Designing a minibinder against a Reichenbachiella response regulatory domain-containing protein

The target is a response regulatory domain-containing protein from Reichenbachiella, possibly a single domain of it.

Target sequence: MGDYRCEQALLIDNNATDNFAHKLAIVESQLAREVKVVTSGKEAMEYLRSNGPKLPELILFDVQIPVVEGQVFLHEYASLTYLEKSKTKIVVLTYNKEVAHLERLLINSEINYFMTKPLTLESCARMGAWM

Starting binder sequence: SIKEEFEKVEKQIRKVVKRKRESGGKDEKKITKELKKLVKKALKLAEKSDDDDEFQNVLQFLLKMLKLFQ

All structures and binding outcomes here are computational estimates, and none has been measured.

The first design makes three edits to the starting binder: Lys40Arg in helix 2, and Gln56Arg and Gln60Tyr in helix 3. Lys40 touches target Glu103, while the glutamines lie along the target strand from Tyr113 to Thr116, where Gln60 hydrogen-bonds to the Phe114 backbone. The predicted interaction with the target suffers greatly. No reliable pose emerges; larger side chains may crowd the strand, but the edits cannot be judged separately.

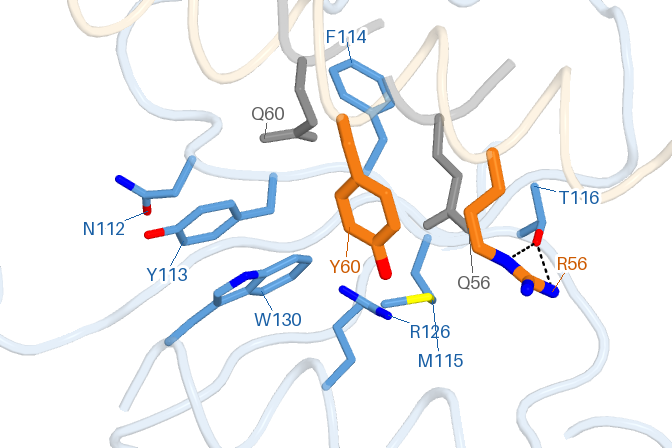
Gln60Tyr and Gln56Arg near target Tyr113 to Thr116, with old side chains gray, new ones orange and target residues blue. These views use one predicted model apiece and draw its polar contacts as dashes; the discussion ignores those that don't recur across predictions.

Next come Leu43Lys and Gln60Glu. Leu43, in helix 2, rests against Val99, Leu102, Glu103 and Leu106 on a target helix, and Gln60 holds the strand. Following these edits, the binder is expected to bind less tightly. Its placement is uncertain. Plausibly lysine suits the greasy patch poorly, or glutamate misses the amide's ability to donate a hydrogen bond.

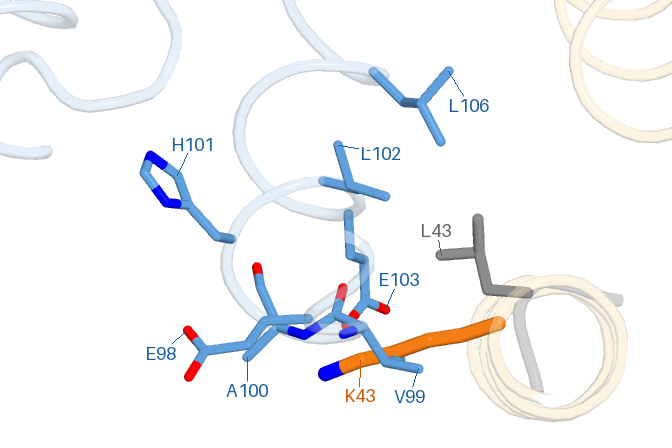
Leu43Lys, overlaid on the earlier pose, near target Val99, Leu102, Glu103 and Leu106.

Leu43Arg changes the same helix contact, alongside Leu59Tyr in helix 3, where the leucine meets target Phe114. As far as predicted binding goes, the pair is highly detrimental. Again the model cannot place the binder with confidence. Both edits bring larger, more polar groups to hydrophobic contacts, and either could be responsible.

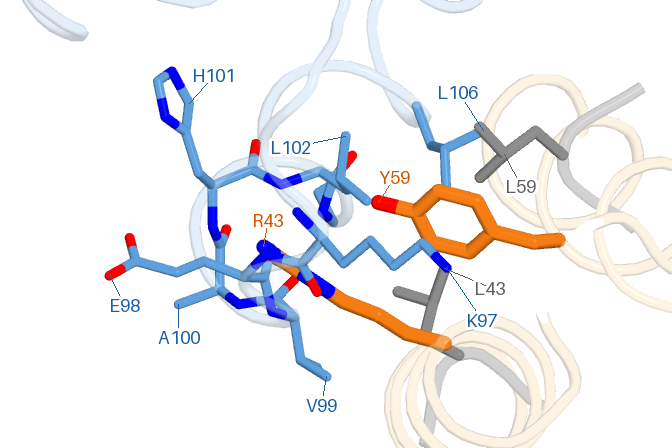
Leu43Arg and Leu59Tyr, overlaid on the earlier pose, with target Lys97 to Glu103 and Leu106.

Gln56Asp shortens a side chain lying against target Met115 and Thr116. The modelled interaction is essentially unaffected, so the starting binder remains the current lead. Asp56 keeps both contacts and adds hydrogen bonds to the backbone and side chain of Thr116. The cost of confining a charge there may offset them.

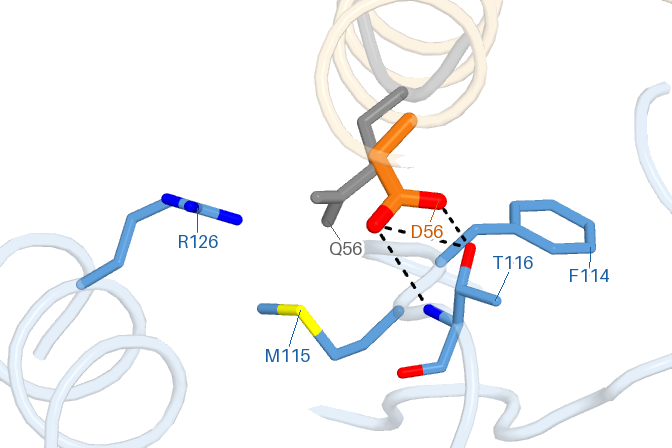
Gln56Asp beside target Met115 and Thr116.

Three helix 3 edits follow: Asp52Thr, Leu66Val and Lys67Tyr. Asp52 grazes target Thr116, Leu66 touches Leu106, and Lys67 meets Ser109 and hydrogen-bonds to the Ile111 backbone. The binder is predicted to bind about as tightly as the current lead, which stays. Thr52 settles against Thr116, Val66 shifts to Ile107, and Tyr67 makes no lasting contact. Either these positions are tolerant or gains and losses cancel.

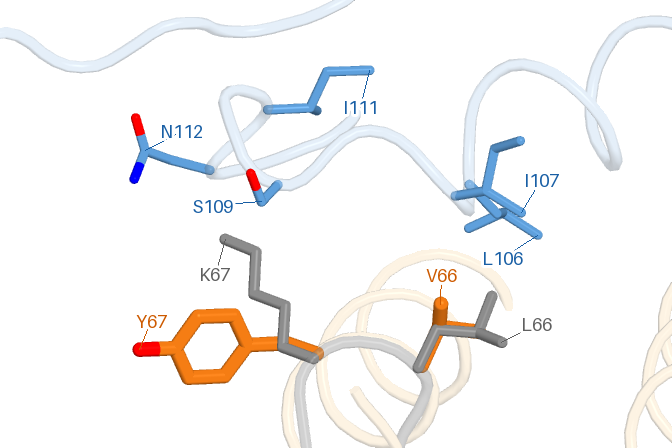
Leu66Val and Lys67Tyr near target Leu106, Ile107, Ser109 and Ile111.

Gln60Asn removes one methylene from the residue that touches target Tyr113 and bonds to the Phe114 backbone. For computed binding, the edit is highly beneficial, and this design becomes the current lead. Asn60 keeps the hydrogen bond and now packs against Phe114, while binder Gln56 gains a hydrogen bond to Thr116. The shorter amide probably lets helix 3 sit more snugly along the strand.

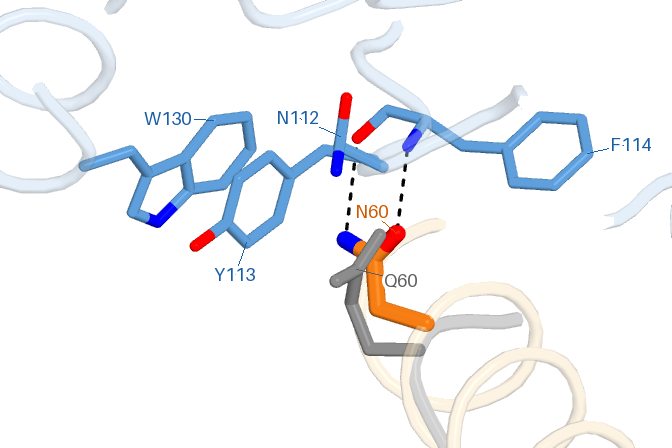
Gln60Asn beside target Tyr113 and Phe114.

On that background come Phe55Lys and Gln56Thr, both in helix 3. Phe55 touches target Lys97, Leu102 and Thr116; Gln56 lies against Phe114 and Met115 and hydrogen-bonds to Thr116. The predicted interaction benefits, and both edits join the current lead. Lys55 keeps only the Thr116 contact. Thr56 retains the Thr116 bonds and touches Met115 and Arg126, and binder Asn57 gains a hydrogen bond to Arg126, though Ser49 loses its bond to Lys97. A compact polar residue may again suit the strand, but neither edit is tested alone.

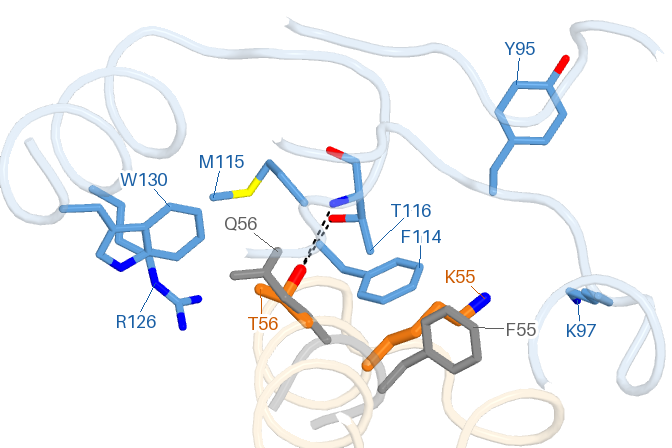
Gln56Thr and Phe55Lys near target Lys97, Met115, Thr116 and Arg126.

Leu43Pro, Thr56His and Asn60Gln alter the leucine on the target helix and the two residues bonded to Thr116 and Phe114. Following these edits, the binder is expected to bind far less tightly. No dependable pose is found. Proline may disrupt helix 2, histidine adds bulk, and glutamine undoes the earlier gain, so there are several possible causes.

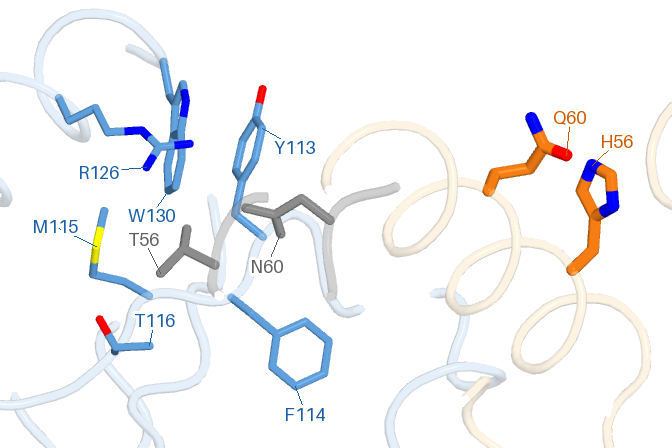
Thr56His and Asn60Gln, overlaid on the earlier pose, near target Phe114, Thr116 and Arg126.

The next design combines Lys40Arg, Asp53Tyr and Lys67Ser. Lys40 touches target Glu103. Asp53, in helix 3, forms a salt bridge with Arg126 but sits near the like-charged Glu122, and Lys67 bonds to the Ile111 backbone. In terms of predicted binding, the set is neutral and is not kept. Arg40 gains a salt bridge with Glu103, Tyr53 trades its bridge for packing on Arg126, and Ser67 loses contact. These changes may roughly balance.

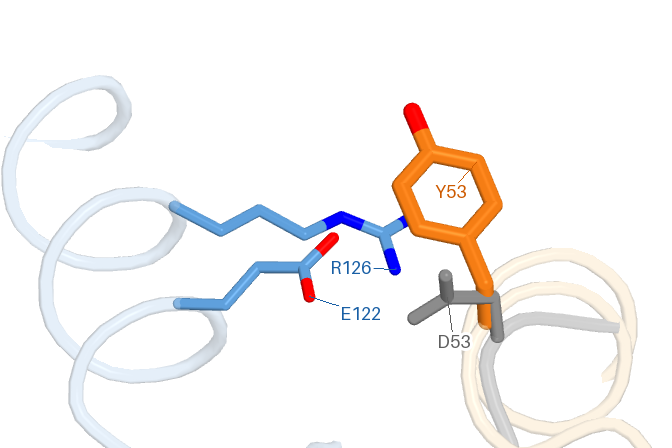
Asp53Tyr beside target Glu122 and Arg126.

Lys40Arg, opposite target Glu103, is then paired with Leu63Phe. Leu63, in helix 3, nestles among target Leu106, Ile111, Asn112, Tyr113 and Phe114. The modelled interaction suffers badly. Arg40 forms its salt bridge again, but Phe63 loses Tyr113, and binder Lys67 loses its bond to Ile111. Since Arg40 was just tolerated, suspicion falls on the ring.

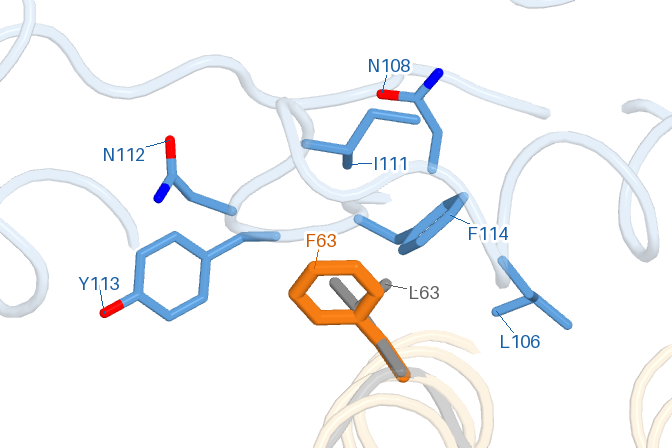
Leu63Phe among target Leu106 and Ile111 to Phe114.

Leu63Phe is now made alone, in that same pocket between the target's helix and strand. The binder is predicted to bind much less tightly. The model finds no trustworthy pose. This edit is enough to cause a large drop, probably because the rigid ring fits poorly where a branched leucine sits.

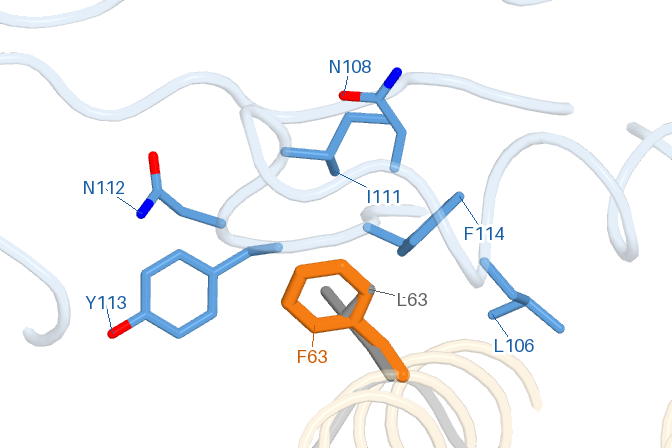
Leu63Phe with target Leu106, Ile111, Tyr113 and Phe114.

Lys40Arg returns with Asp52Pro and Val58Ile. Lys40 touches target Glu103, Asp52 now rests on Thr116, and Val58, in helix 3, has no stable target contact. For computed binding the combination is beneficial, and all three edits enter the current lead. Arg40 bridges to Glu103, Pro52 packs on Thr116 and gains a backbone hydrogen bond to it, and Ile58 stays off the interface. Proline may steady the start of helix 3, although no single edit can take the credit.

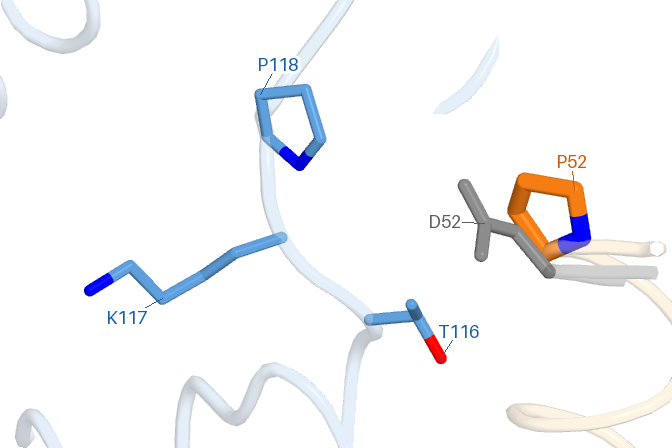
Asp52Pro near target Thr116, Lys117 and Pro118.

On this lead, Leu63Phe is combined with Leu66Arg. Leu63 fills its pocket, and Leu66 touches Leu106 on the target helix. The predicted interaction suffers heavily. Arg66 hydrogen-bonds to the backbones of Leu106 and Asn108, but Phe63 loses Asn112 and Tyr113, and the bonds from binder Pro52 and Lys67 disappear. The ring may be displacing helix 3.

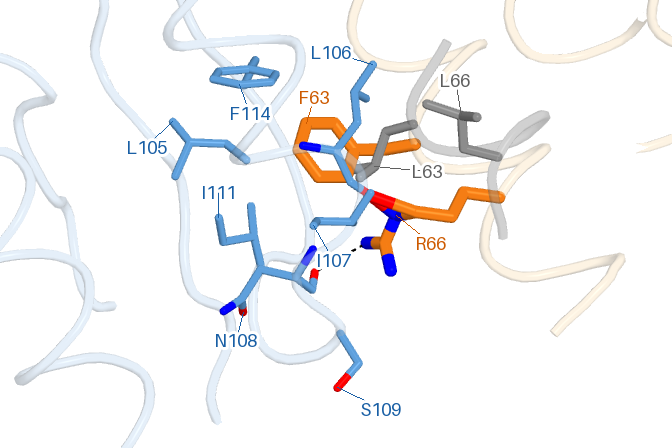
Leu63Phe and Leu66Arg near target Leu106, Asn108, Ile111 and Phe114.

Leu63Phe is also made alone on this lead, replacing the leucine that touches target Leu106 and Ile111 to Phe114. The binder is expected to bind far less tightly. Phe63 again loses Asn112 and Tyr113, and Pro52 loses its bond to Thr116. Arg66 is therefore not needed for a drop of this kind.

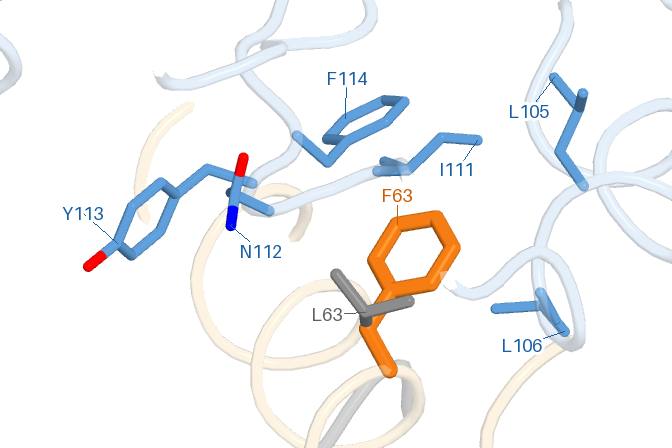
Leu63Phe beside target Leu106 and Ile111 to Phe114.

Another design joins Leu63Phe, in the pocket, with Lys29Pro, at a helix 2 position that makes no regular target contact. As far as modelled binding goes, the pair is strongly detrimental. Pro29 stays clear of the target, Phe63 loses Tyr113, and Lys67 loses its bond to Ile111. The ring alone could account for the result.

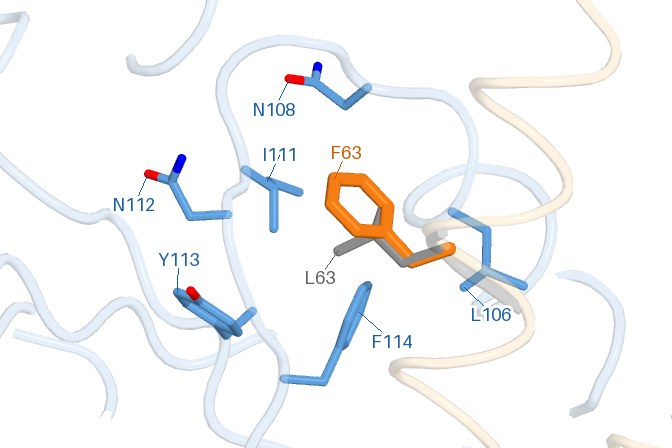
Leu63Phe near target Leu106, Asn112, Tyr113 and Phe114.

Ala46Pro changes a helix 2 residue that only brushes target Asn96. The predicted interaction suffers. Pro46 brushes Asn96 just as lightly, so the contacts offer no explanation. Proline lacks the backbone NH that a helix needs beyond its first turn, and may distort the segment carrying Leu43.

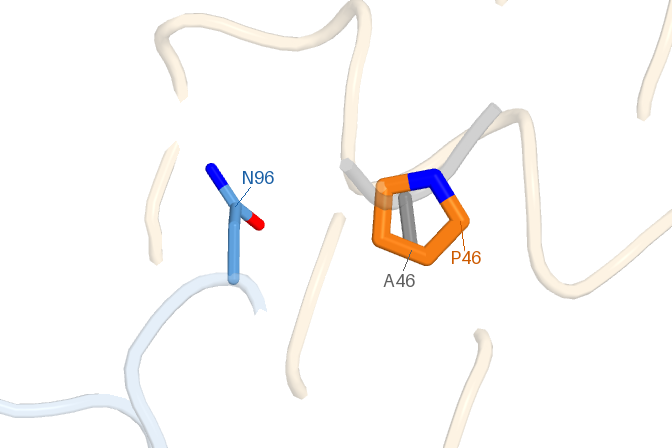
Ala46Pro beside target Asn96.

Glu47Ser is tried with Leu63Phe and Leu66Arg. Glu47, in helix 2, skims target Asn96, Lys97 and Val99, while both leucines touch Leu106. Following these edits, the binder is expected to bind much less tightly. Ser47 remains peripheral and Arg66 bonds to the backbones of Leu106, Asn108 and Ile111, but Phe63 again loses Asn112 and Tyr113. Extra hydrogen bonds apparently cannot make up for a poorly fitted pocket.

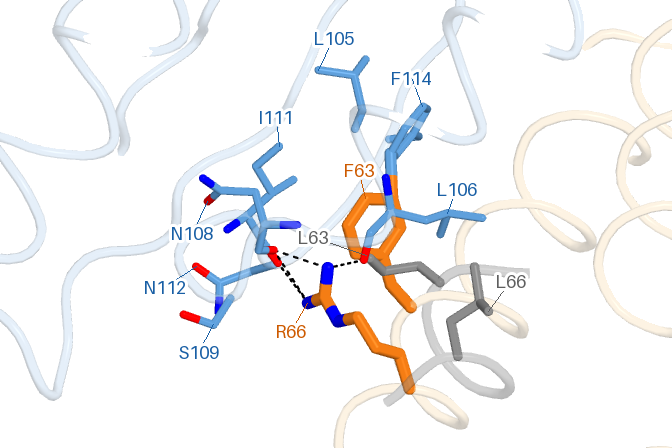
Leu63Phe and Leu66Arg near target Leu106, Asn108, Ile111 and Asn112.

The best design overall carries Lys40Arg, Asp52Pro, Phe55Lys, Gln56Thr, Val58Ile and Gln60Asn. It has a confidently modelled interface and is predicted to bind far better than the starting binder.

Final binder sequence: SIKEEFEKVEKQIRKVVKRKRESGGKDEKKITKELKKLVRKALKLAEKSDDPDEKTNILNFLLKMLKLFQ

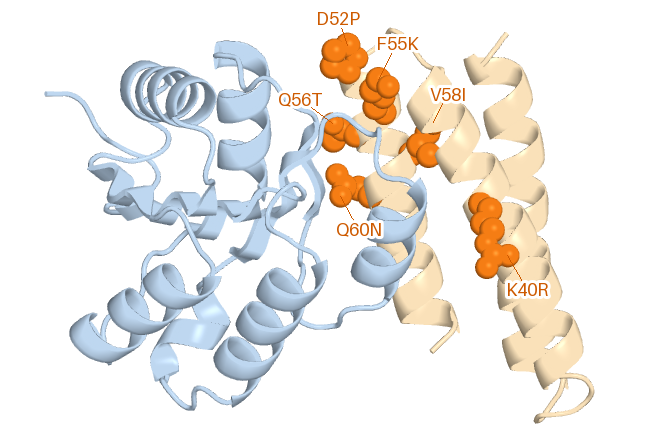
The final complex, with the target pale blue, the binder pale orange and side chains that differ from the start as orange spheres.

For this target, the predictions favor leucines on the hydrophobic surface and short polar residues along the neighboring strand. Binder Leu43, Leu59, Leu62, Leu63 and Leu66 cover the patch around target Val99, Leu102, Leu106 and Phe114. Binder Asn60, bonded to the Phe114 backbone, is the clearest single gain, and Thr56 and Pro52 engage Thr116. At the edges, binder Arg40 pairs with target Glu103, and Asp53 and Asn57 meet Arg126, while positions 53, 66 and 67 appear more tolerant.

The predictions argue most firmly against phenylalanine at binder position 63, and also against proline at 46. Charged residues or proline at 43, tyrosine at 59 and bulky residues at 56 or 60 also look unfavorable, though those were tested only in combination.